# Nanobody variants against peptide-methionine (R)-S-oxide reductase

The target was peptide-methionine (R)-S-oxide reductase: MTNTDDNTEKLSKEAHYVTQEQGTEPAFSGEYLDHKADGTYTCVVCGTELFDSDTKFESGTGWPSFSKARTDNIELQADKLRGMERTEVVCAHCDAHLGHVFDDGPTDDDNTDVPPTGKRYCINSAALEFKESTDEEQS

The starting nanobody, numbered sequentially rather than by an antibody scheme, was: QLQLVESGGGLVQAGGSLRLSCTASGSTDYMGWFRQGPGKEREFVAYIDLESGRTYYADSVKGRFTISRDNAKNTLYLQMNSLKSEDTAVYYCAAHEAGRPFGPAVWGKGTRVTVSS

In silico complex, binder last:
């Protein structure tokens, strides 16, 4: 049995639905929607670091939103879900479904505290865990 | 712009029932019910993915509340049975416009439910 297989067998039902069946958690229900701690959001399946807290912003959508991903750790795939074409975001290491990315994110003109990439990574809380920033002893 | 209008709130005794309605002015992809009790934050109640029909409920309402939709009328319902004093709140409908399923949510103005002992 691989680490990936072991990890998926231990997932909660909601995390399994989201990451393995391309499900979407209900809007405004997710643990990390209003989460503001400093740190790194990691893949719930394999622990890969995906998004930094300083890229997280309020979007009004009901799902966690990030302006930038750790691009080496995600893959983008064309997706036709609900009859619409969208860009799916998956974990590069285990293919877990994370959510989607859109081109309506913050730009230079928005006077934002996050990187103004023009991107909005719309990500399910159920696909993430959070690793809080630690002091310099663990850098 | 999408508009949502809730109705059906009122005063009801504990153990009673109410049905809330939310009519959308246009097509929607996701719809849900939320509530805000006195002095509390707005919380999730029930949600429906309109394409798959998959429904979700907060643990506090499972088995008592039923969400449903009349697609022809663009109307979302919440059947609330076995009401408790803890269910007293303003109930809000929220939805995402069709074609923007992951865009900003649109909220109704709410309908008040008061459950008396």
């Amino acid at each position: 049995m691989t680490n990936t297989d072991d990890n998926t067998e231990k997932l909660s039902k909601e995390a399994h639905y989201v990451t393995q069946e391309q499900g979407t958690e209900p809007a405004f229900s997710g643990e990390y929607l209003d989460h503001k701690a400093d740190g790194t959001y990691t893949c719930v399946v394999c622990g890969t670091e995906l998004f930094d807290s300083d890229t997280k912003f309020e979007s009004g959508t009901g799902w966690p939103s990030f302006s930038k991903a750790r691009t080496d750790n995600i893959e983008l795939q064309a997706d036709k879900l609900r009859g619409m074409e969208r860009t799916e975001v998956v974990c590069a290491h285990c293919d877990a479904h994370l959510g989607h990315v859109f081109d309506d994110g913050p730009t230079d003109d928005d006077n934002t505290d996050v990187p103004p990439t023009g991107k909005r990574y719309c990500i399910n809380s159920a696909a993430l865990e959070f690793k809080e920033s630690t002091d310099e002893e663990q850098s | 712009q999408l508009q949502l209008v809730e109705s059906g709130g009122g005063l009801v005794q504990a153990g009673g029932s109410l049905r809330l309605s939310c009519t959308a002015s246009g097509s929607t992809d996701y719809m849900g019910w939320f509530r805000q009790g006195p002095g509390k934050e707005r919380e999730f109640v029930a949600y429906i993915d309109l394409e798959s029909g998959r429904t979700y409920y907060a643990d506090s309402v499972k088995g008592r509340f039923t969400i449903s939709r009349d697609n022809a009328k663009n109307t979302l319902y919440l059947q609330m049975n076995s009401l408790k004093s803890e269910d007293t709140a303003v109930y809000y409908c929220a939805a995402h416009e069709a074609g923007r399923p992951f865009g900003p949510a649109v909220w109704g103005k709410g309908t008040r439910v008061t459950v008396s002992s």

Every statement about binding, like every structure, came from a computed prediction of the interface rather than from a measurement.

## Contacts with target Tyr17, Pro26 and Trp63

With Arg54Ile in the binder, the complex was predicted to form less readily than with the starting design, which served as the initial reference. Binder Arg54 had rested against Tyr17 in a target helix, whereas the mutant could not be placed reliably. A short, branched side chain may have lacked the reach or charge that lets arginine lie along an aromatic ring.

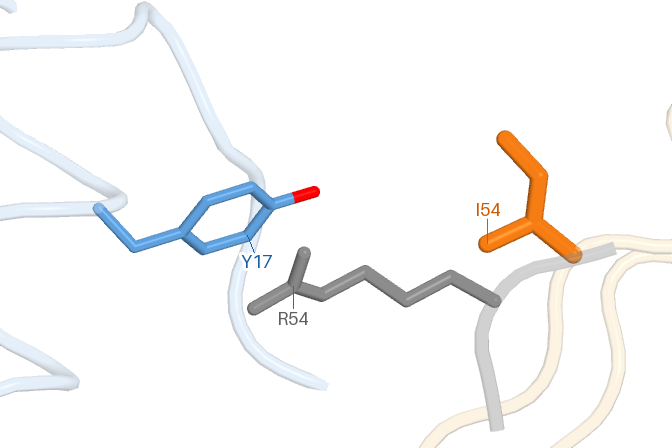
Arg54Ile is shown beside target Tyr17, with the old side chain in gray, the new one in orange and the target in blue. Here and below, any dashes link polar atoms that lie close in one sampled model; the text goes by what most predictions agree on, which may be fewer bonds.

Computed against the reference, His96Tyr was strongly negative for binding. Binder His96 had made a hydrogen bond to the backbone of target Thr61 and leaned on target Trp63. No dependable model emerged for the mutant, but tyrosine carries its polar group farther out and may have been unable to keep that bond.

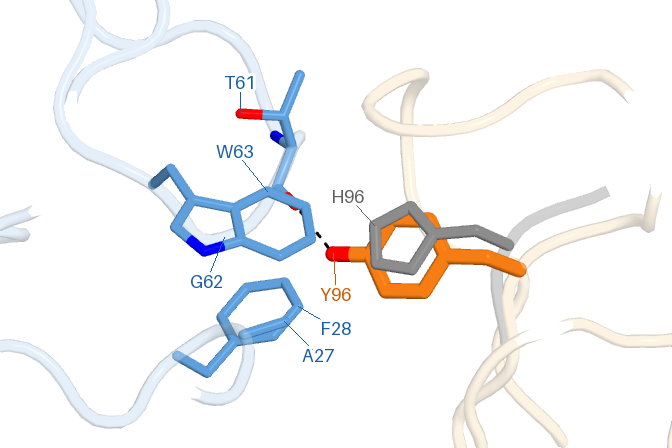
His96Tyr is shown with target Ala27, Phe28, Thr61 and Trp63.

The predicted verdict on Arg54Glu with Tyr56Arg was that binding worsened. The original residues had touched target Tyr17 and Pro26, respectively, and the positions of their replacements were uncertain. Either the charge reversal at 54 or the exchange of a ring for a charged chain at 56 could have been responsible.

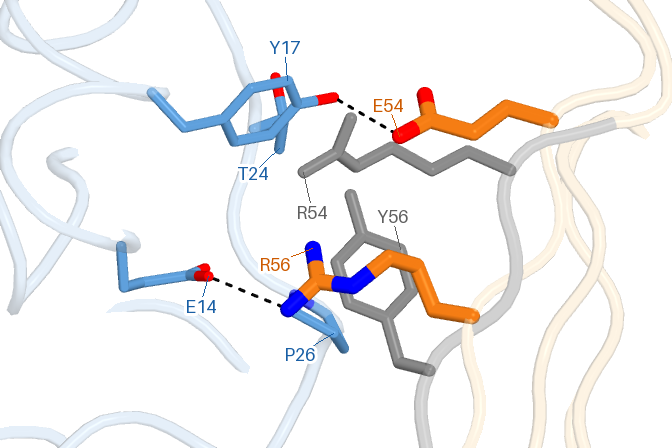
Arg54Glu and Tyr56Arg appear with target Glu14, Tyr17, Thr24 and Pro26.

Modelled engagement of the target by the Pro101Ile and Phe102Ser design waned. Binder Pro101 had lain against target Met84, while binder Phe102 had sat among target Thr24, Trp63, Arg86, His100, Phe102 and Cys122, its backbone hydrogen-bonded to target Arg120. The mutant had no well-defined binding mode. Serine would probably have left much of this pocket empty, although its effect could not be separated from the loss of proline.

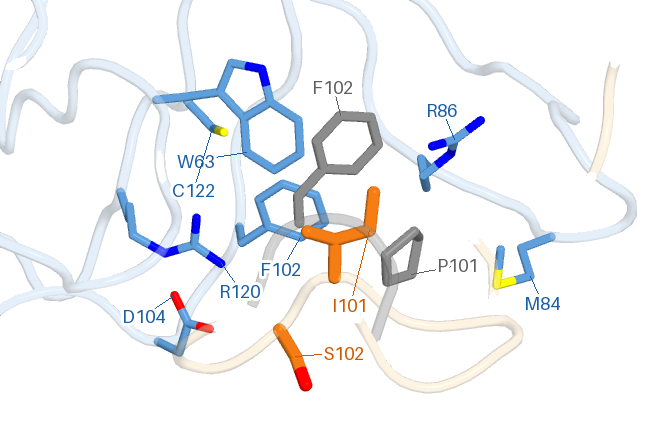
Pro101Ile and Phe102Ser are overlaid on the reference pose near target Trp63, Met84, Arg86 and Phe102.

Introduced into the binder, Tyr56Thr gave a predicted affinity that was roughly conserved, and the starting design remained the reference. Threonine touched target Pro26 as tyrosine had, suggesting that this contact did not require an aromatic ring.

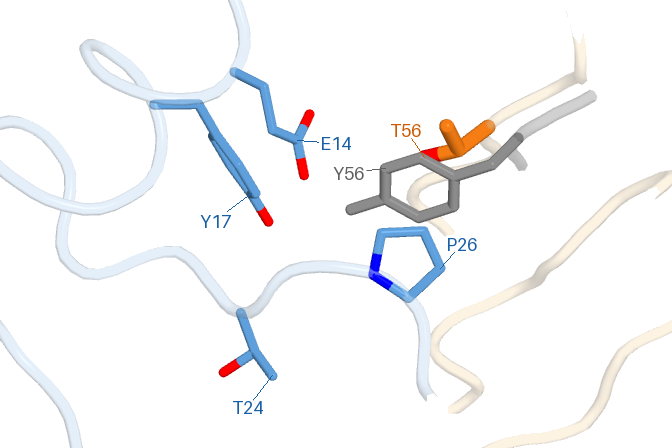
Tyr56Thr is shown with target Glu14, Tyr17, Thr24 and Pro26.

When the binder underwent His96Trp, its complex was predicted to form more readily, and this design became the reference. Trp96 kept the hydrogen bond to the target Thr61 backbone and the contact with Trp63, while also reaching target Ala27 and Phe28. Binder Tyr47 gained a hydrogen bond to the backbone of target Ala27. Like histidine and unlike tyrosine, tryptophan has a ring NH donor, so it plausibly added nonpolar surface while preserving the geometry of the bond.

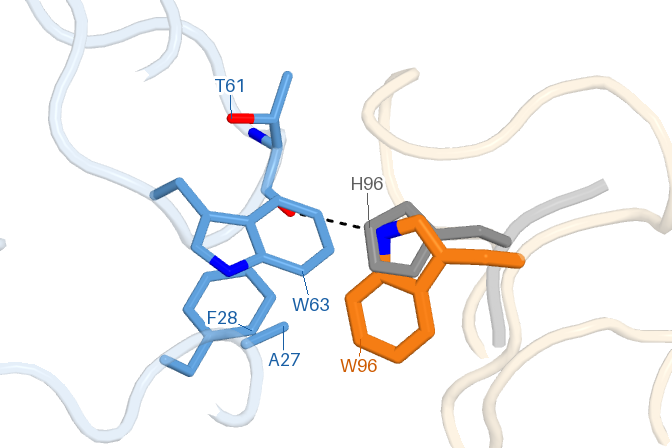
His96Trp appears among target Ala27, Phe28, Thr61 and Trp63.

## The binder's third loop and positions 47 and 54

Relative to the new reference, Phe102Gln with Ala105Tyr was computed to be strongly negative for binding. Binder Phe102 had occupied the pocket, and Ala105 had touched target Phe28 while sharing a backbone-to-backbone hydrogen bond with target Gly60. The mutant could not be positioned with confidence. Lost aromatic packing at 102, crowding at 105, or both might have accounted for the decline.

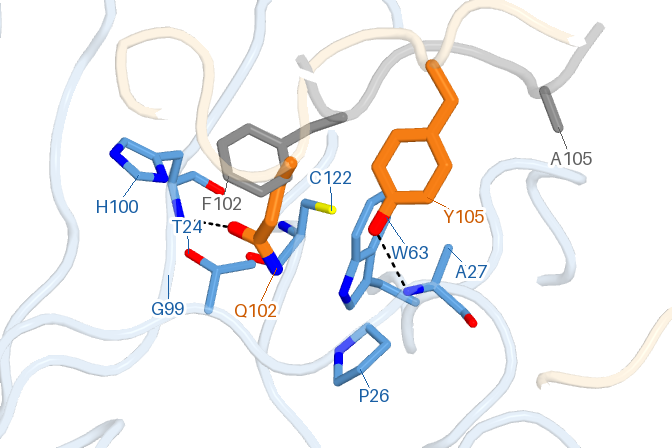
Phe102Gln and Ala105Tyr are shown with target Thr24, Pro26, Trp63, His100 and Cys122.

For Arg54Leu, the predicted verdict was that binding worsened greatly. In place of a complex with arginine against target Tyr17, the prediction gave no reliable arrangement. Together with the isoleucine result, this suggested that an aliphatic side chain could not stand in for arginine's long chain and flat, charged tip.

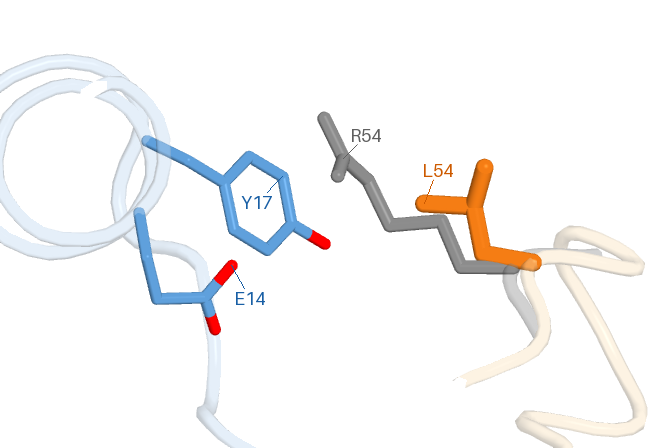
Arg54Leu is overlaid on the reference pose beside target Glu14 and Tyr17.

Predicted engagement by the Phe102Trp and Pro104Asn design waned sharply. Binder Phe102 had been surrounded by pocket residues, whereas Pro104 had only grazed target Gly60 and Thr61, and the new contacts could not be established. The indole may have been too large, or the loop may have depended on proline's rigidity.

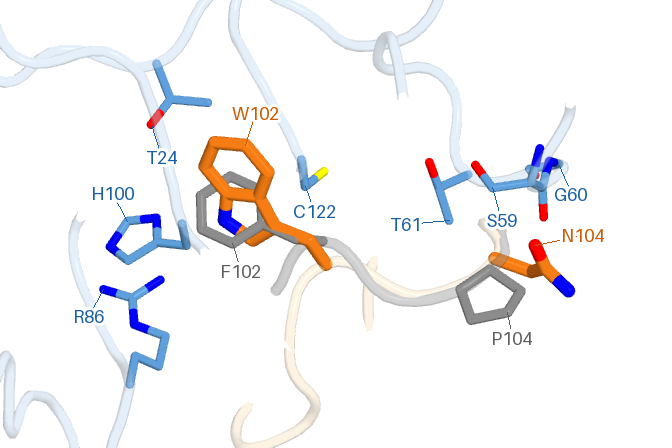
Phe102Trp and Pro104Asn appear with target Gly60, Thr61, Arg86, His100 and Cys122.

Introduced together, Trp96Leu and Phe102Leu gave an expected affinity that was severely compromised. Both binder rings had met target Trp63, and without them no trustworthy complex was obtained. Leucine offers less flat surface and cannot make a side-chain hydrogen bond to target Thr61, but the cost of each mutation alone remained unknown.

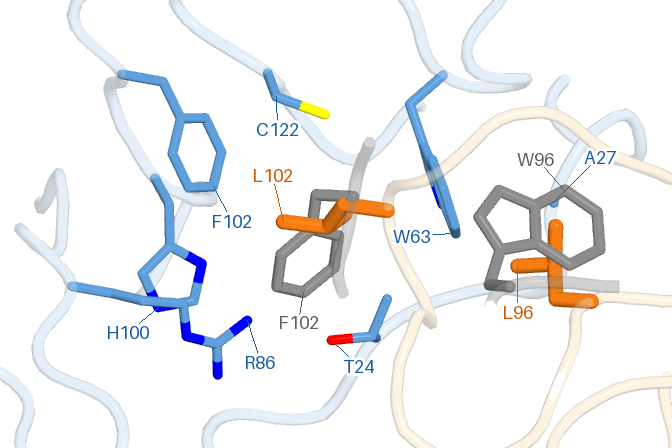
Trp96Leu and Phe102Leu are shown with target Ala27, Trp63, His100 and Phe102.

With Tyr47Phe and Gly103Met, the complex was predicted to form less readily. Binder Phe47 still lay against target Pro26 and Ala27 but, lacking the hydroxyl, lost the hydrogen bond to the Ala27 backbone. Binder Met103 merely brushed target Thr61, as glycine had, and binder Tyr30 gained a contact with target Thr24. The missing bond was a plausible cause, though a penalty from methionine could not be excluded.

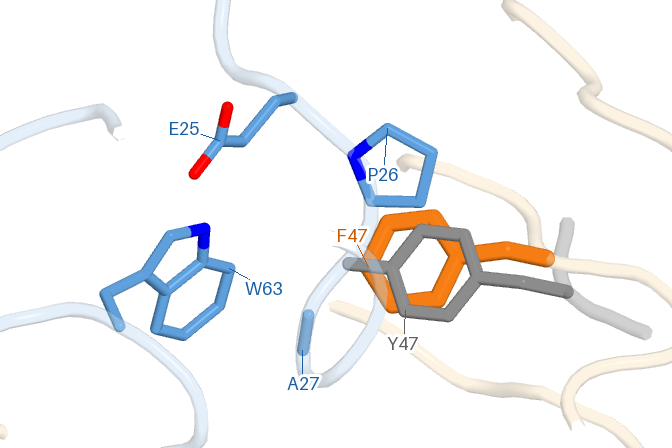
Tyr47Phe appears with target Glu25, Pro26, Ala27 and Trp63.

## The pocket bordered by target Trp63, Arg86 and His100

Computed against the reference, Phe102Glu with Gly103Tyr was positive for binding, and both mutations joined Trp96 in a new reference. Binder Glu102 retained contacts with target Trp63, Phe102 and Cys122 and the backbone bond to Arg120, adding a salt bridge with target Arg86 and a hydrogen bond to His100. Binder Tyr103 settled against target Phe102, and binder Pro104 made fuller contact with target Gly60 and Thr61. The pocket's polar residues thus appeared to suit a carboxylate despite their aromatic neighbours, although the gain belonged to the pair of mutations.

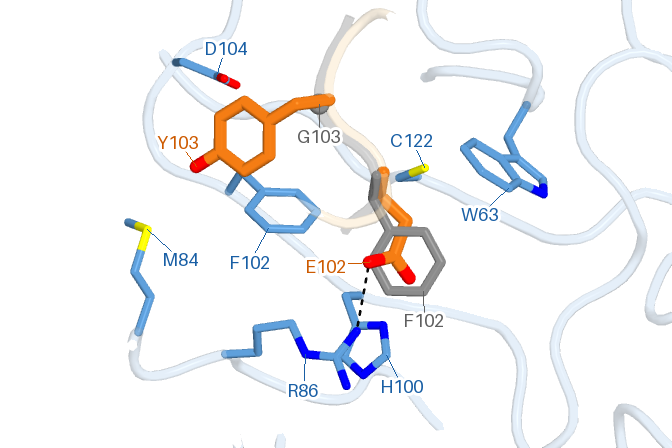
Phe102Glu and Gly103Tyr are shown with target Trp63, Arg86, His100, Phe102 and Cys122.

The modelled verdict on Glu102Tyr was that binding worsened. Tyrosine filled the pocket and hydrogen-bonded to target Thr24, but gave up the salt bridge with Arg86 and the hydrogen bond to His100. Packing of binder Glu51 against target Arg82, and of binder Pro101 against target Arg86, was also lost. This single mutation suggested that complementary charge mattered more here than aromatic bulk.

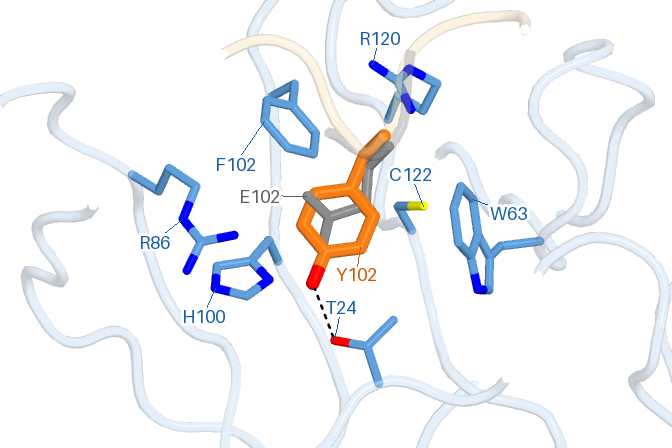
Glu102Tyr appears among target Thr24, Trp63, Arg86, His100 and Arg120.

Engagement by the Tyr30Ile design was predicted to fall steeply. Binder Tyr30 had rested against target Trp63, and the mutant's placement was unresolved. The shorter isoleucine may have been unable to reproduce a contact between two aromatic side chains.

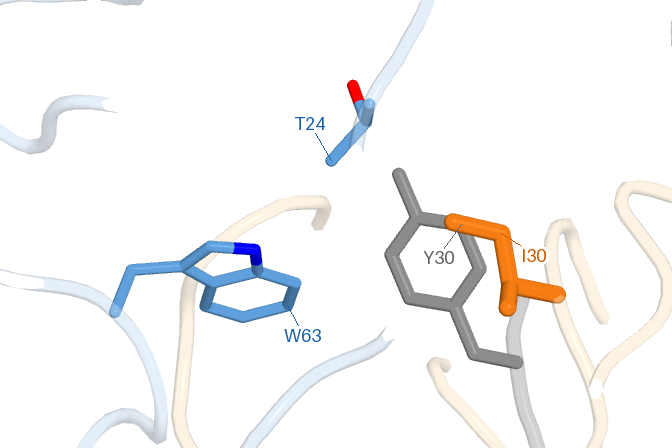
Tyr30Ile is shown beside target Thr24 and Trp63.

Placed in the binder, Glu102Leu and Pro104His gave a computed affinity that was greatly compromised. Glu102 had supplied the polar links to target Arg86 and His100, and Pro104 had lain against target Gly60 and Thr61. No credible geometry was found for the mutant. Leucine could not have made those links, and histidine may also have disturbed the loop.

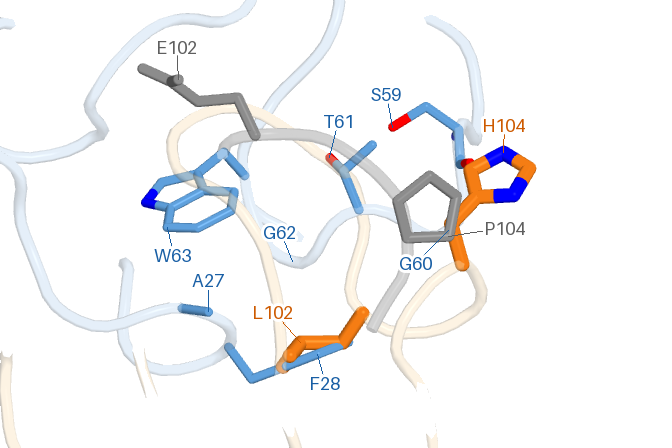
Glu102Leu and Pro104His are overlaid on the reference pose near target Phe28, Gly60, Thr61 and Trp63.

## The surfaces around target Arg82 and Tyr17

When the binder underwent Glu51Ile and Pro101Gly, the complex was predicted to form more readily, and this design became the reference. Binder Ile51 stayed against target Arg82 without the salt bridge that glutamate had made. Binder Pro101 had contacted target Arg86, whereas Gly101 only skimmed target Trp63. These contacts did not explain the improvement, and neither mutation could be credited alone.

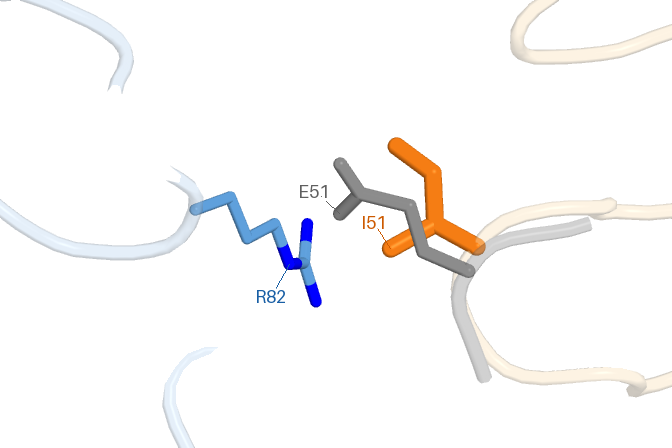
Glu51Ile is shown beside target Arg82.

Compared with that reference, Tyr47Trp with Arg54Asp was computed to be strongly negative for binding. Binder Tyr47 had covered target Pro26 and Ala27 and bonded to the latter's backbone, while Arg54 had met target Tyr17. The mutant's orientation remained uncertain. Removing the hydroxyl at 47 and placing a short acid at 54 were both plausible liabilities, consistent with the earlier designs that altered these positions.

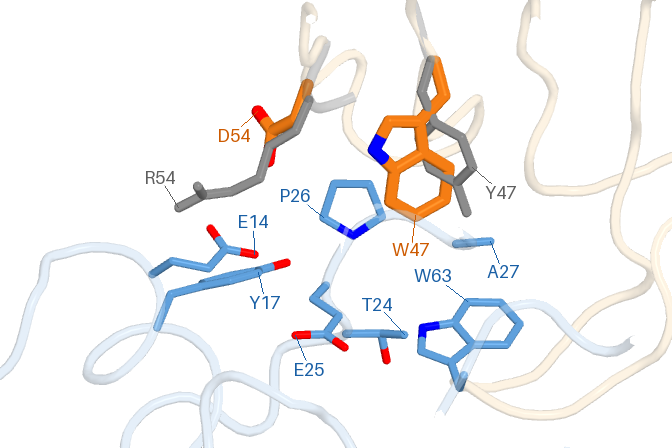
Tyr47Trp and Arg54Asp are overlaid on the reference pose with target Glu14, Tyr17, Pro26 and Ala27.

## The interface as a whole

The best design carried Glu51Ile, His96Trp, Pro101Gly, Phe102Glu and Gly103Tyr. It was predicted to bind far better than the starting nanobody, with moderate confidence in the modelled interface.

Its sequence was: QLQLVESGGGLVQAGGSLRLSCTASGSTDYMGWFRQGPGKEREFVAYIDLISGRTYYADSVKGRFTISRDNAKNTLYLQMNSLKSEDTAVYYCAAWEAGRGEYPAVWGKGTRVTVSS

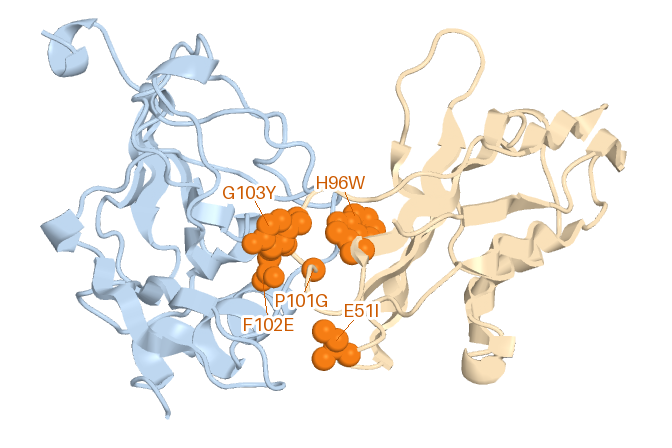
The final complex is shown with the target in pale blue, the binder in pale orange and the side chains that differ from the start as orange spheres.

The predictions favored an interface built around binder positions 96 and 102. At 96 they preferred tryptophan, a broad ring able to meet target Ala27, Phe28 and Trp63 while bonding to the Thr61 backbone. At 102 they preferred glutamate, facing target Arg86 and His100, accompanied by binder Tyr103 against target Phe102. They also favored keeping binder Tyr30 against target Trp63, Arg54 against target Tyr17 and, on evidence from paired mutations only, Tyr47 at the target Ala27 backbone and Pro104 beside target Gly60 and Thr61. Binder Ile51 and Gly101 were favored as a pair, and position 56 accepted tyrosine or threonine. Binder Phe34, Phe44 and Trp107 covered the target stretch from Pro26 to Ser29 but were never varied.

The predictions argued against branched aliphatic residues at binder positions 30 and 54, tyrosine at 96, and tyrosine in place of glutamate at 102. Less certainly, because each came with another mutation, they disfavored acids at 54, leucine at 96, tyrosine at 105, and serine, glutamine, leucine or tryptophan at 102.